Engineer: The target is the OB domain-containing protein from Hadesarchaea archaeon.

Target sequence: MYSPAYKVKAEDLIFGKCESEESGISLVTPWGARVKKVRILGTVVNRYVKEDGSYAFISLDDGSGVVRVKAWREDVKMIEPFKEGDIVDVIGRVRLNERDGEVYIVPDLVIMVSDPNVELLRELEIIEERLKLLGSGMGPRKEGQTPRDAVIGVLMQGEPMSVEEISRATGIPVDRVNDIIEELLAEGRIAEKDVGKFGVV

Starting nanobody: EVQLLESGGGLVQPGGSLRLSCAASGRIFSSYDMAWFRQAPGKERELVSEIIYTGEKYYADSVKGRFTISRDNSKNTLYLQMNSLKPEDTAVYYCNASNLEDPSSPDYWGQGTLVTVSS

Modelled complex:
Amino acid sequence: MYSPAYKVKAEDLIFGKCESEESGISLVTPWGARVKKVRILGTVVNRYVKEDGSYAFISLDDGSGVVRVKAWREDVKMIEPFKEGDIVDVIGRVRLNERDGEVYIVPDLVIMVSDPNVELLRELEIIEERLKLLGSGMGPRKEGQTPRDAVIGVLMQGEPMSVEEISRATGIPVDRVNDIIEELLAEGRIAEKDVGKFGVV
Amino acid sequence: EVQLLESGGGLVQPGGSLRLSCAASGRIFSSYDMAWFRQAPGKERELVSEIIYTGEKYYADSVKGRFTISRDNSKNTLYLQMNSLKPEDTAVYYCNASNLEDPSSPDYWGQGTLVTVSS
């Protein structure tokens, strides 16, 4: 019997810490939960299917952030039918793109959600789990990667990046990235190196 | 740019085993999705197995349970362990490097290594 997939918000993945294990990777959420198989409900806000069918992704926005669900080869069929605006519930495995630091999901199952009560129930389930973690002495990591730290981190990797590139690399919505970039510019911690591209001073 | 060189092919009896290797040159081997393809006489080239740069593995149905793909990034080498070989596995096996996430990225191919399984 498989253990149930751990229900998460996108922010838990974006701001979690990946750890290598014998059987792959796991992620420690900011709430202290260790997860490998997750369940996330969100709206498809972007999609891509490569012309030869070898690769696809959908981007899920659940209000806390944006994460991608990626599939290769025969697994592309699991996500290809879904389009922008669809609400989906995804069960999958957490993965880390070491080239750019993106945390993404490899799907095991994708379910169309047509009943709005499922969305509400999911939010309540996640709140309940977070309350349990607070009661056990676990809780939001006060130290760790905030959205601001995530943006600084990708920019410190050396090459100037656009807001869109930063958003894709961090999973932070473009509006929020813009706000962070404005703050960092005002503080003198970054500069516009090329038109529309920012880098650390 | 990546150059790929396969080795380990040969003649083997049904039920036997072979291990293919693909040596890669290039500074970014660890960032490529690596695959084995094969082409039997009179047939089109087909995907046998693939390992995504992050470690996810894929196998054609005809080889699942018999073949194992692996990579060693420290040696820039891709492997295919082939067990329980059948005559229908006879083909030229090709190593492939790609970046599947980037639609503009070219594929790189080796010259191939012949595997013959004779009954």

Analyst: Every structure and binding effect discussed here is predicted by computation, not measured.

Engineer: The first step is L100Q+P103L in the nanobody's CDR3, numbering each chain sequentially. How does it do?

Analyst: It ranks worse than the starting design, our reference. Leu100 lies against target Trp72 and hydrogen-bonds through its backbone to target Lys50, while Pro103 rests on target Tyr48. The variant has no reliable pose. A more polar side chain or a looser loop could be responsible.

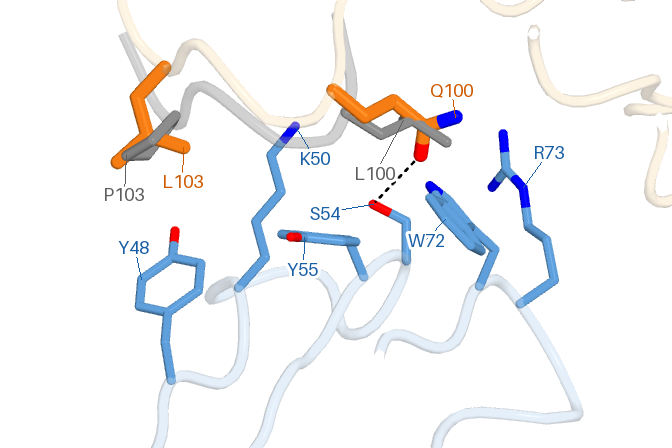
L100Q+P103L near target Tyr48, Lys50 and Trp72, with old side chains gray, new ones orange and target residues blue. Each close-up shows one of several predicted models, with close polar atoms joined by dashes; the text counts only contacts that most of the models share.

Engineer: What about I52V+E101D, in CDR2 and CDR3?

Analyst: That ranks worse, with no dependable placement. Ile52 touches target Trp72, and Glu101 forms salt bridges with target Lys70 and Arg99. Both substitutions remove a carbon, so either side chain may fall short of its partners.

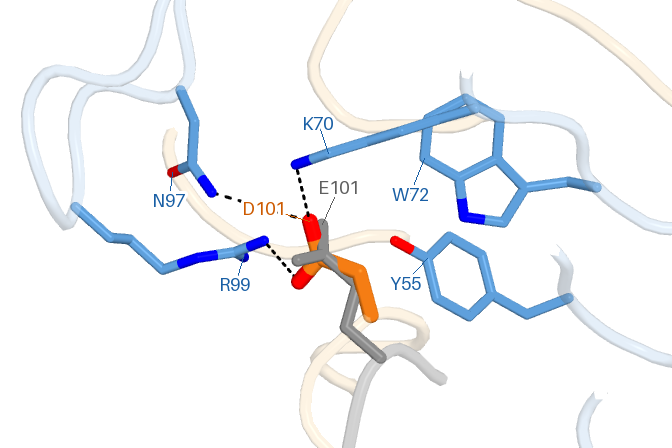
E101D with target Tyr55, Lys70 and Arg99.

Engineer: And S31L, in CDR1?

Analyst: It ranks about the same, so the reference stays. Leucine keeps serine's backbone hydrogen bond to target Arg99, which needs no particular side chain. Close packing there fades, as does binder Glu56's salt bridge to target Arg93.

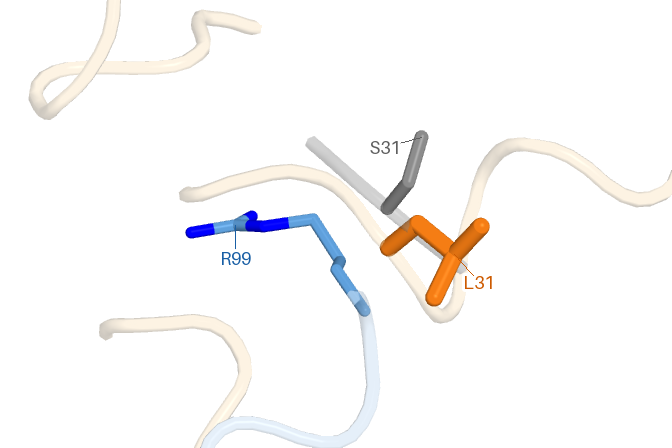
S31L beside target Arg99.

Engineer: What does Y58P do in CDR2?

Analyst: The design ranks worse and cannot be placed with confidence. Tyr58 covers target Trp72, Arg73 and Asp75 and hydrogen-bonds to that aspartate. Proline removes the aromatic ring and constrains the backbone, and either could hurt.

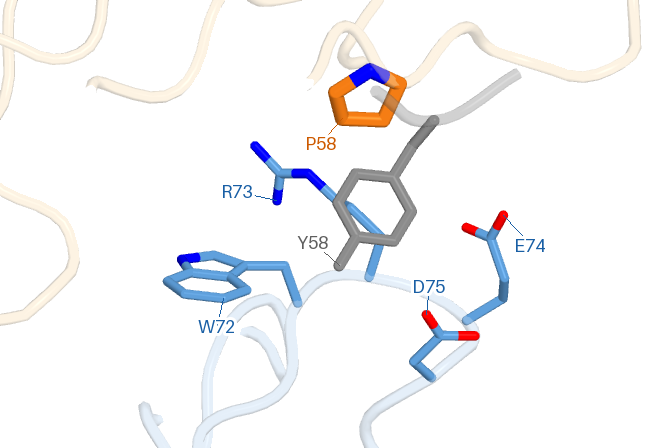
Y58P with target Trp72, Arg73 and Asp75.

Engineer: How about D102N, in CDR3?

Analyst: The ranking hardly moves. Both aspartate and asparagine only graze target Lys50, so the charge appears to matter little.

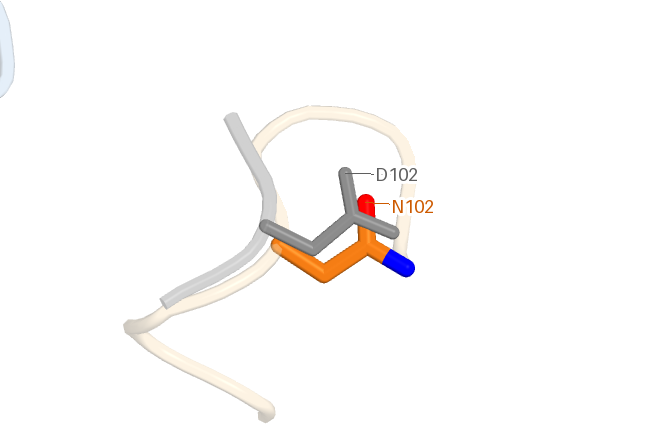
D102N, with no target residue near enough to draw.

Engineer: What happens with Y53P+P103V, in CDR2 and CDR3?

Analyst: This pair ranks worse, and its pose is uncertain. Tyr53 packs and hydrogen-bonds with target Asn97 and Arg99, which proline could hardly reproduce. Valine also replaces the proline against target Tyr48, so the blame cannot be divided.

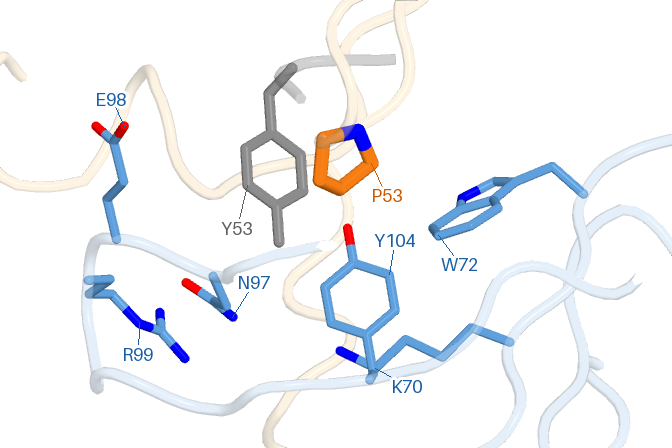
Y53P near target Asn97 and Arg99.

Engineer: And Y53F+E101I?

Analyst: It ranks worse, without a trustworthy pose. Phenylalanine lacks the hydroxyl available for bonding to target Asn97 and Arg99, and isoleucine cannot form salt bridges with target Lys70 and Arg99. Either polar loss could explain it.

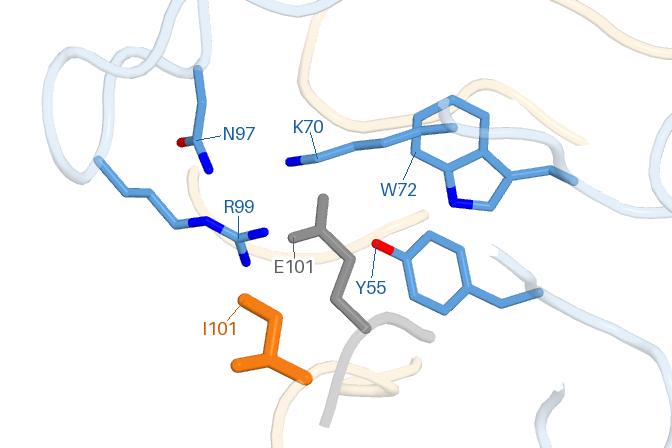
E101I, laid onto the earlier design's pose, with target Lys70 and Arg99.

Engineer: How does Y58F compare?

Analyst: It ranks level with the reference and is not kept. The hydrogen bond to target Asp75 goes, but the ring stays against target Trp72 and Arg73 and now meets Glu74. The ring seems more important than its hydroxyl.

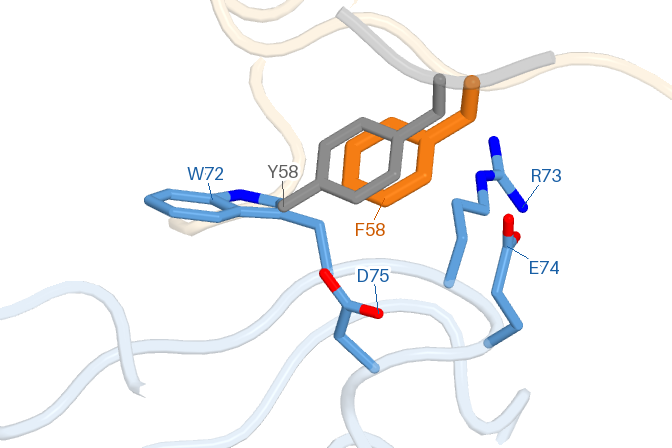
Y58F with target Trp72, Arg73, Glu74 and Asp75.

Engineer: What comes of S31L+Y53H?

Analyst: It ranks better and becomes the reference. Leu31 keeps the backbone bond and packing with target Arg99. His53 gives up tyrosine's contacts with target Asn97 and Arg99 and settles against Trp72. Binder Ser30 gains a hydrogen bond to target Glu98, while binder Thr54 and Asn99 now lean on target Arg95 and Arg99, respectively. Since S31L alone was neutral, the smaller histidine ring may let the loops reseat, perhaps with leucine's help.

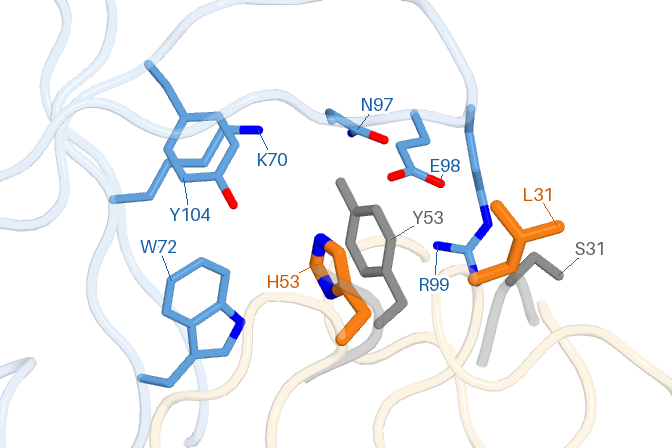
S31L+Y53H with target Trp72, Asn97, Glu98 and Arg99.

Engineer: On that reference, what does D107E do in CDR3?

Analyst: It ranks much the same and is set aside. Neither acid makes lasting contact with the target. The new contacts of binder Ser30 and Asn99 disappear, apparently at little cost.

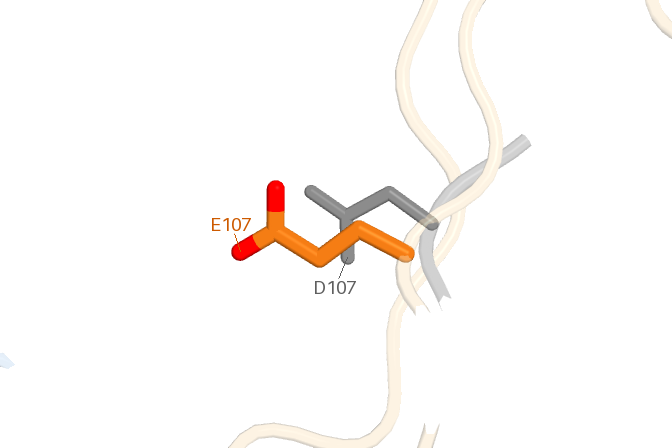
D107E, with no target residue within drawing range.

Engineer: What about Y32W+Y58F, in CDR1 and CDR2?

Analyst: Together they rank worse. Tyr32 brushes target Arg99, whereas tryptophan finds no steady partner. Phe58 retains the packing but loses the hydrogen bonds that Tyr58 now makes to target Asp75 and the Trp72 backbone. Binder Ser30 also releases target Glu98. Y58F was neutral on the earlier reference, so either Trp32 is costly or the hydroxyl now matters more.

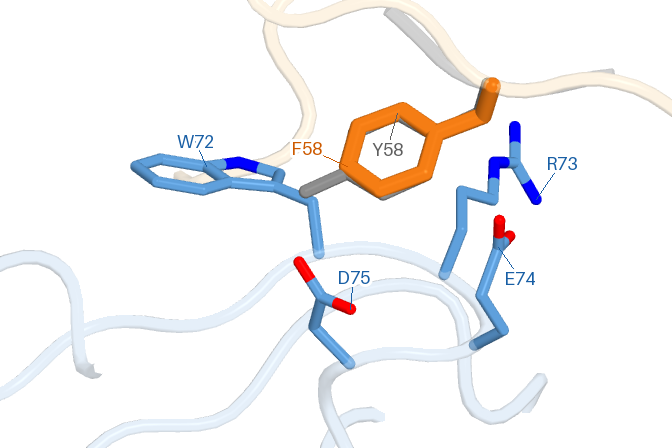
Y58F beside target Trp72, Arg73, Glu74 and Asp75.

Engineer: And Y58T alone?

Analyst: That ranks far worse, with no convincing pose. Threonine has a hydroxyl but is probably too short to span target Trp72 through Asp75 as tyrosine does.

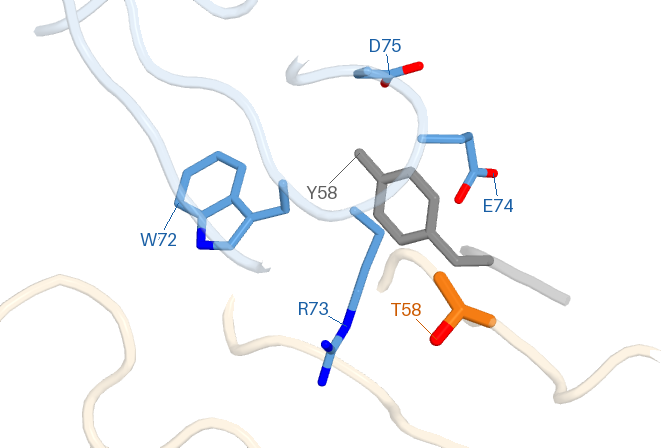
Y58T with target Trp72 through Asp75.

Engineer: How does E56Y+E101W fare, in CDR2 and CDR3?

Analyst: It ranks far worse, and the placement is unreliable. Glu56 pairs with target Arg93 and Arg95 and touches Val106. Glu101 pairs with target Lys70 and lies against Tyr55 and Trp72. Bulky neutral rings forfeit the salt bridges and may crowd either site.

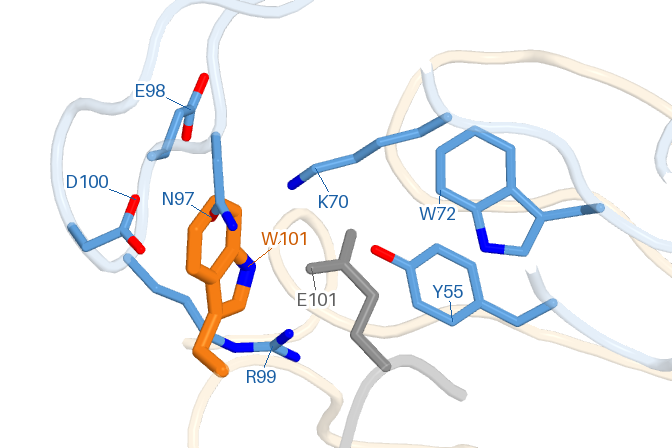
E101W, overlaid on the earlier design's pose, with target Tyr55, Lys70 and Trp72.

Engineer: What about Y32I+E56L?

Analyst: The result ranks far worse, with no settled pose. Leucine might suit target Val106 but cannot balance the charges of Arg93 and Arg95. That looks costlier than losing Tyr32's slight contact with target Arg99, though neither substitution is tested alone.

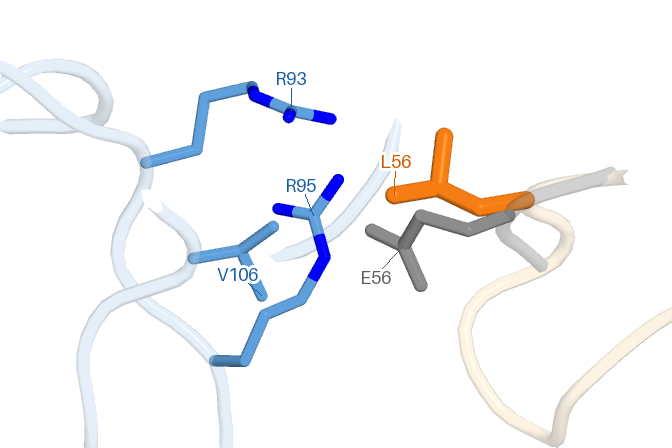
E56L, placed on the earlier design's pose, with target Arg93, Arg95 and Val106.

Engineer: What does I52R give?

Analyst: It ranks far worse and has no credible placement. Arginine can stack on tryptophan, but replacing Ile52's compact nonpolar contact with target Trp72 probably brings too much length and charge to an already basic surface.

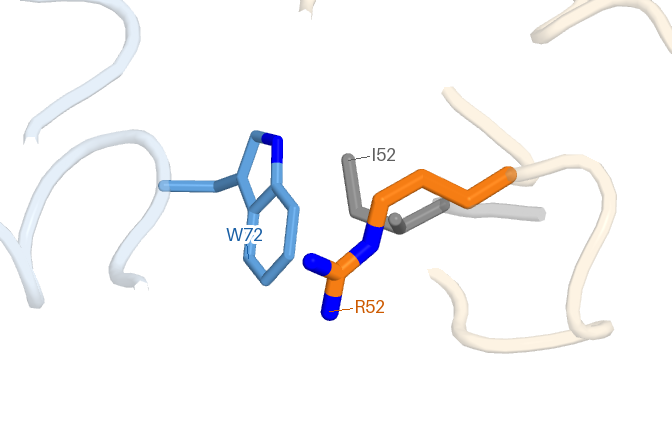
I52R beside target Trp72.

Engineer: And T54N, in CDR2?

Analyst: It ranks far better, making it the new reference. Asparagine keeps threonine's contact with target Arg95 and adds a hydrogen bond to target Tyr104, although binder Asn99 loosens from target Arg99. The amide's longer reach may help. Thr54 also bonded to Tyr104 in the starting design, so that bond may not explain the whole gain.

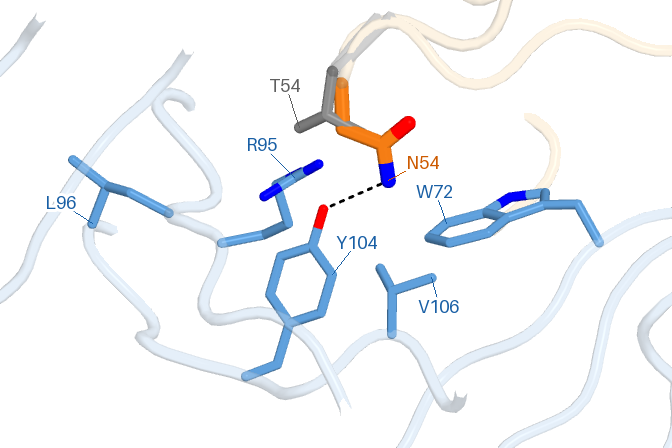
T54N with target Arg95 and Tyr104.

Engineer: From there, how does Y58S+N99T do, in CDR2 and CDR3?

Analyst: It ranks far worse, leaving the pose undetermined. Serine removes the ring covering target Trp72 through Asp75, while binder Asn99 only skims target Lys50 and Arg99. The earlier substitutions at 58 make serine the likelier cause, but threonine may contribute.

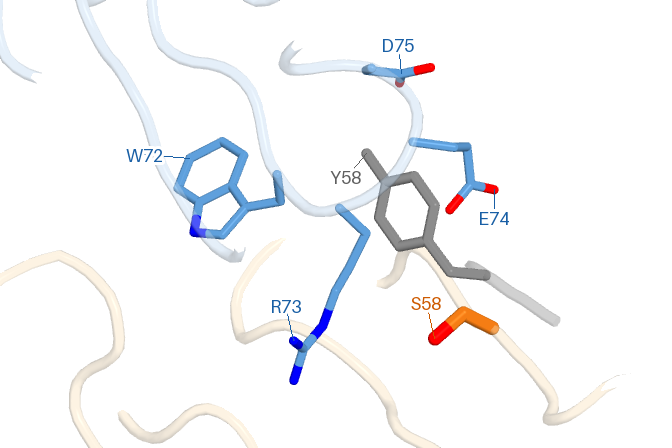
Y58S with target Trp72 through Asp75.

Engineer: And I52P?

Analyst: This ranks far worse, with no reliable arrangement. Proline probably cannot match isoleucine's fit against target Trp72 and may distort CDR2.

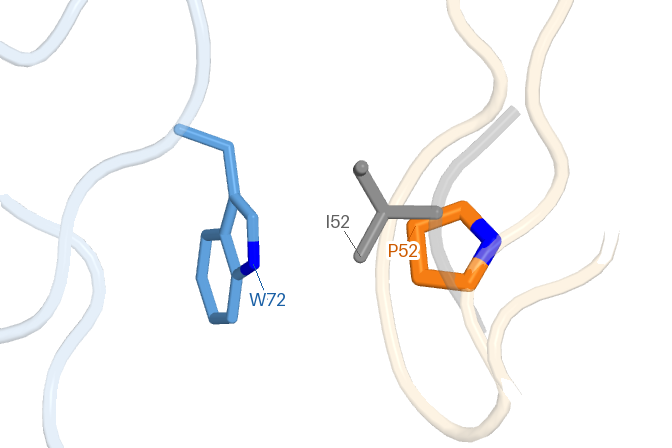
I52P beside target Trp72.

Engineer: Which design is best overall?

Analyst: The one carrying S31L+Y53H+T54N. It ranks far better than the start, and its predicted interface has moderate confidence.

Final nanobody: EVQLLESGGGLVQPGGSLRLSCAASGRIFSLYDMAWFRQAPGKERELVSEIIHNGEKYYADSVKGRFTISRDNSKNTLYLQMNSLKPEDTAVYYCNASNLEDPSSPDYWGQGTLVTVSS

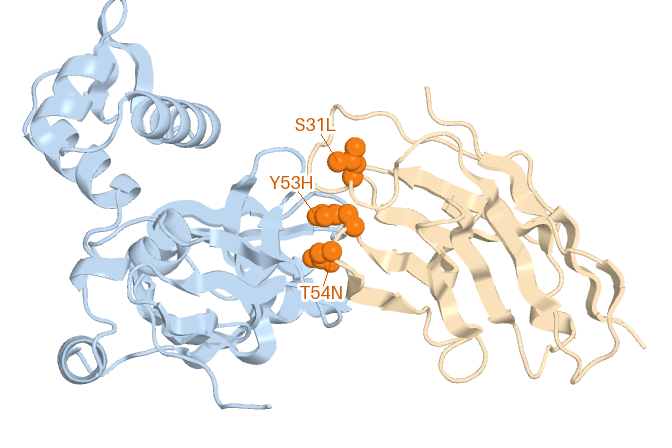
The whole final complex, with the target pale blue, the binder pale orange and side chains that differ from the start as orange spheres.

Engineer: What does this target want from a binder?

Analyst: The predictions favor nonpolar cover for target Trp72, supplied by binder Ile52, Tyr58 and Leu100. Position 58 appears to need an aromatic ring, with tyrosine the safer choice.

They also favor acids facing the target's basic residues: binder Glu56 with Arg93 and Arg95, binder Glu101 with Lys70, and binder Glu50 with Arg73. The first two were changed only alongside other positions, and Glu50 is untested. Binder Glu56 and Glu101 also sit near target Asp75 and Glu102, respectively, so extra negative charge may not help.

Modest polar side chains suit binder positions 53 and 54, where histidine and asparagine both hydrogen-bond to target Tyr104 in the final model. Binder position 31 holds target Arg99 through its backbone and accepts serine or leucine, while 102 and 107 tolerate conservative substitutions.

The predictions argue against proline at the tested CDR2 positions, arginine at 52, small side chains at 58, and removing the charge at 56 or 101.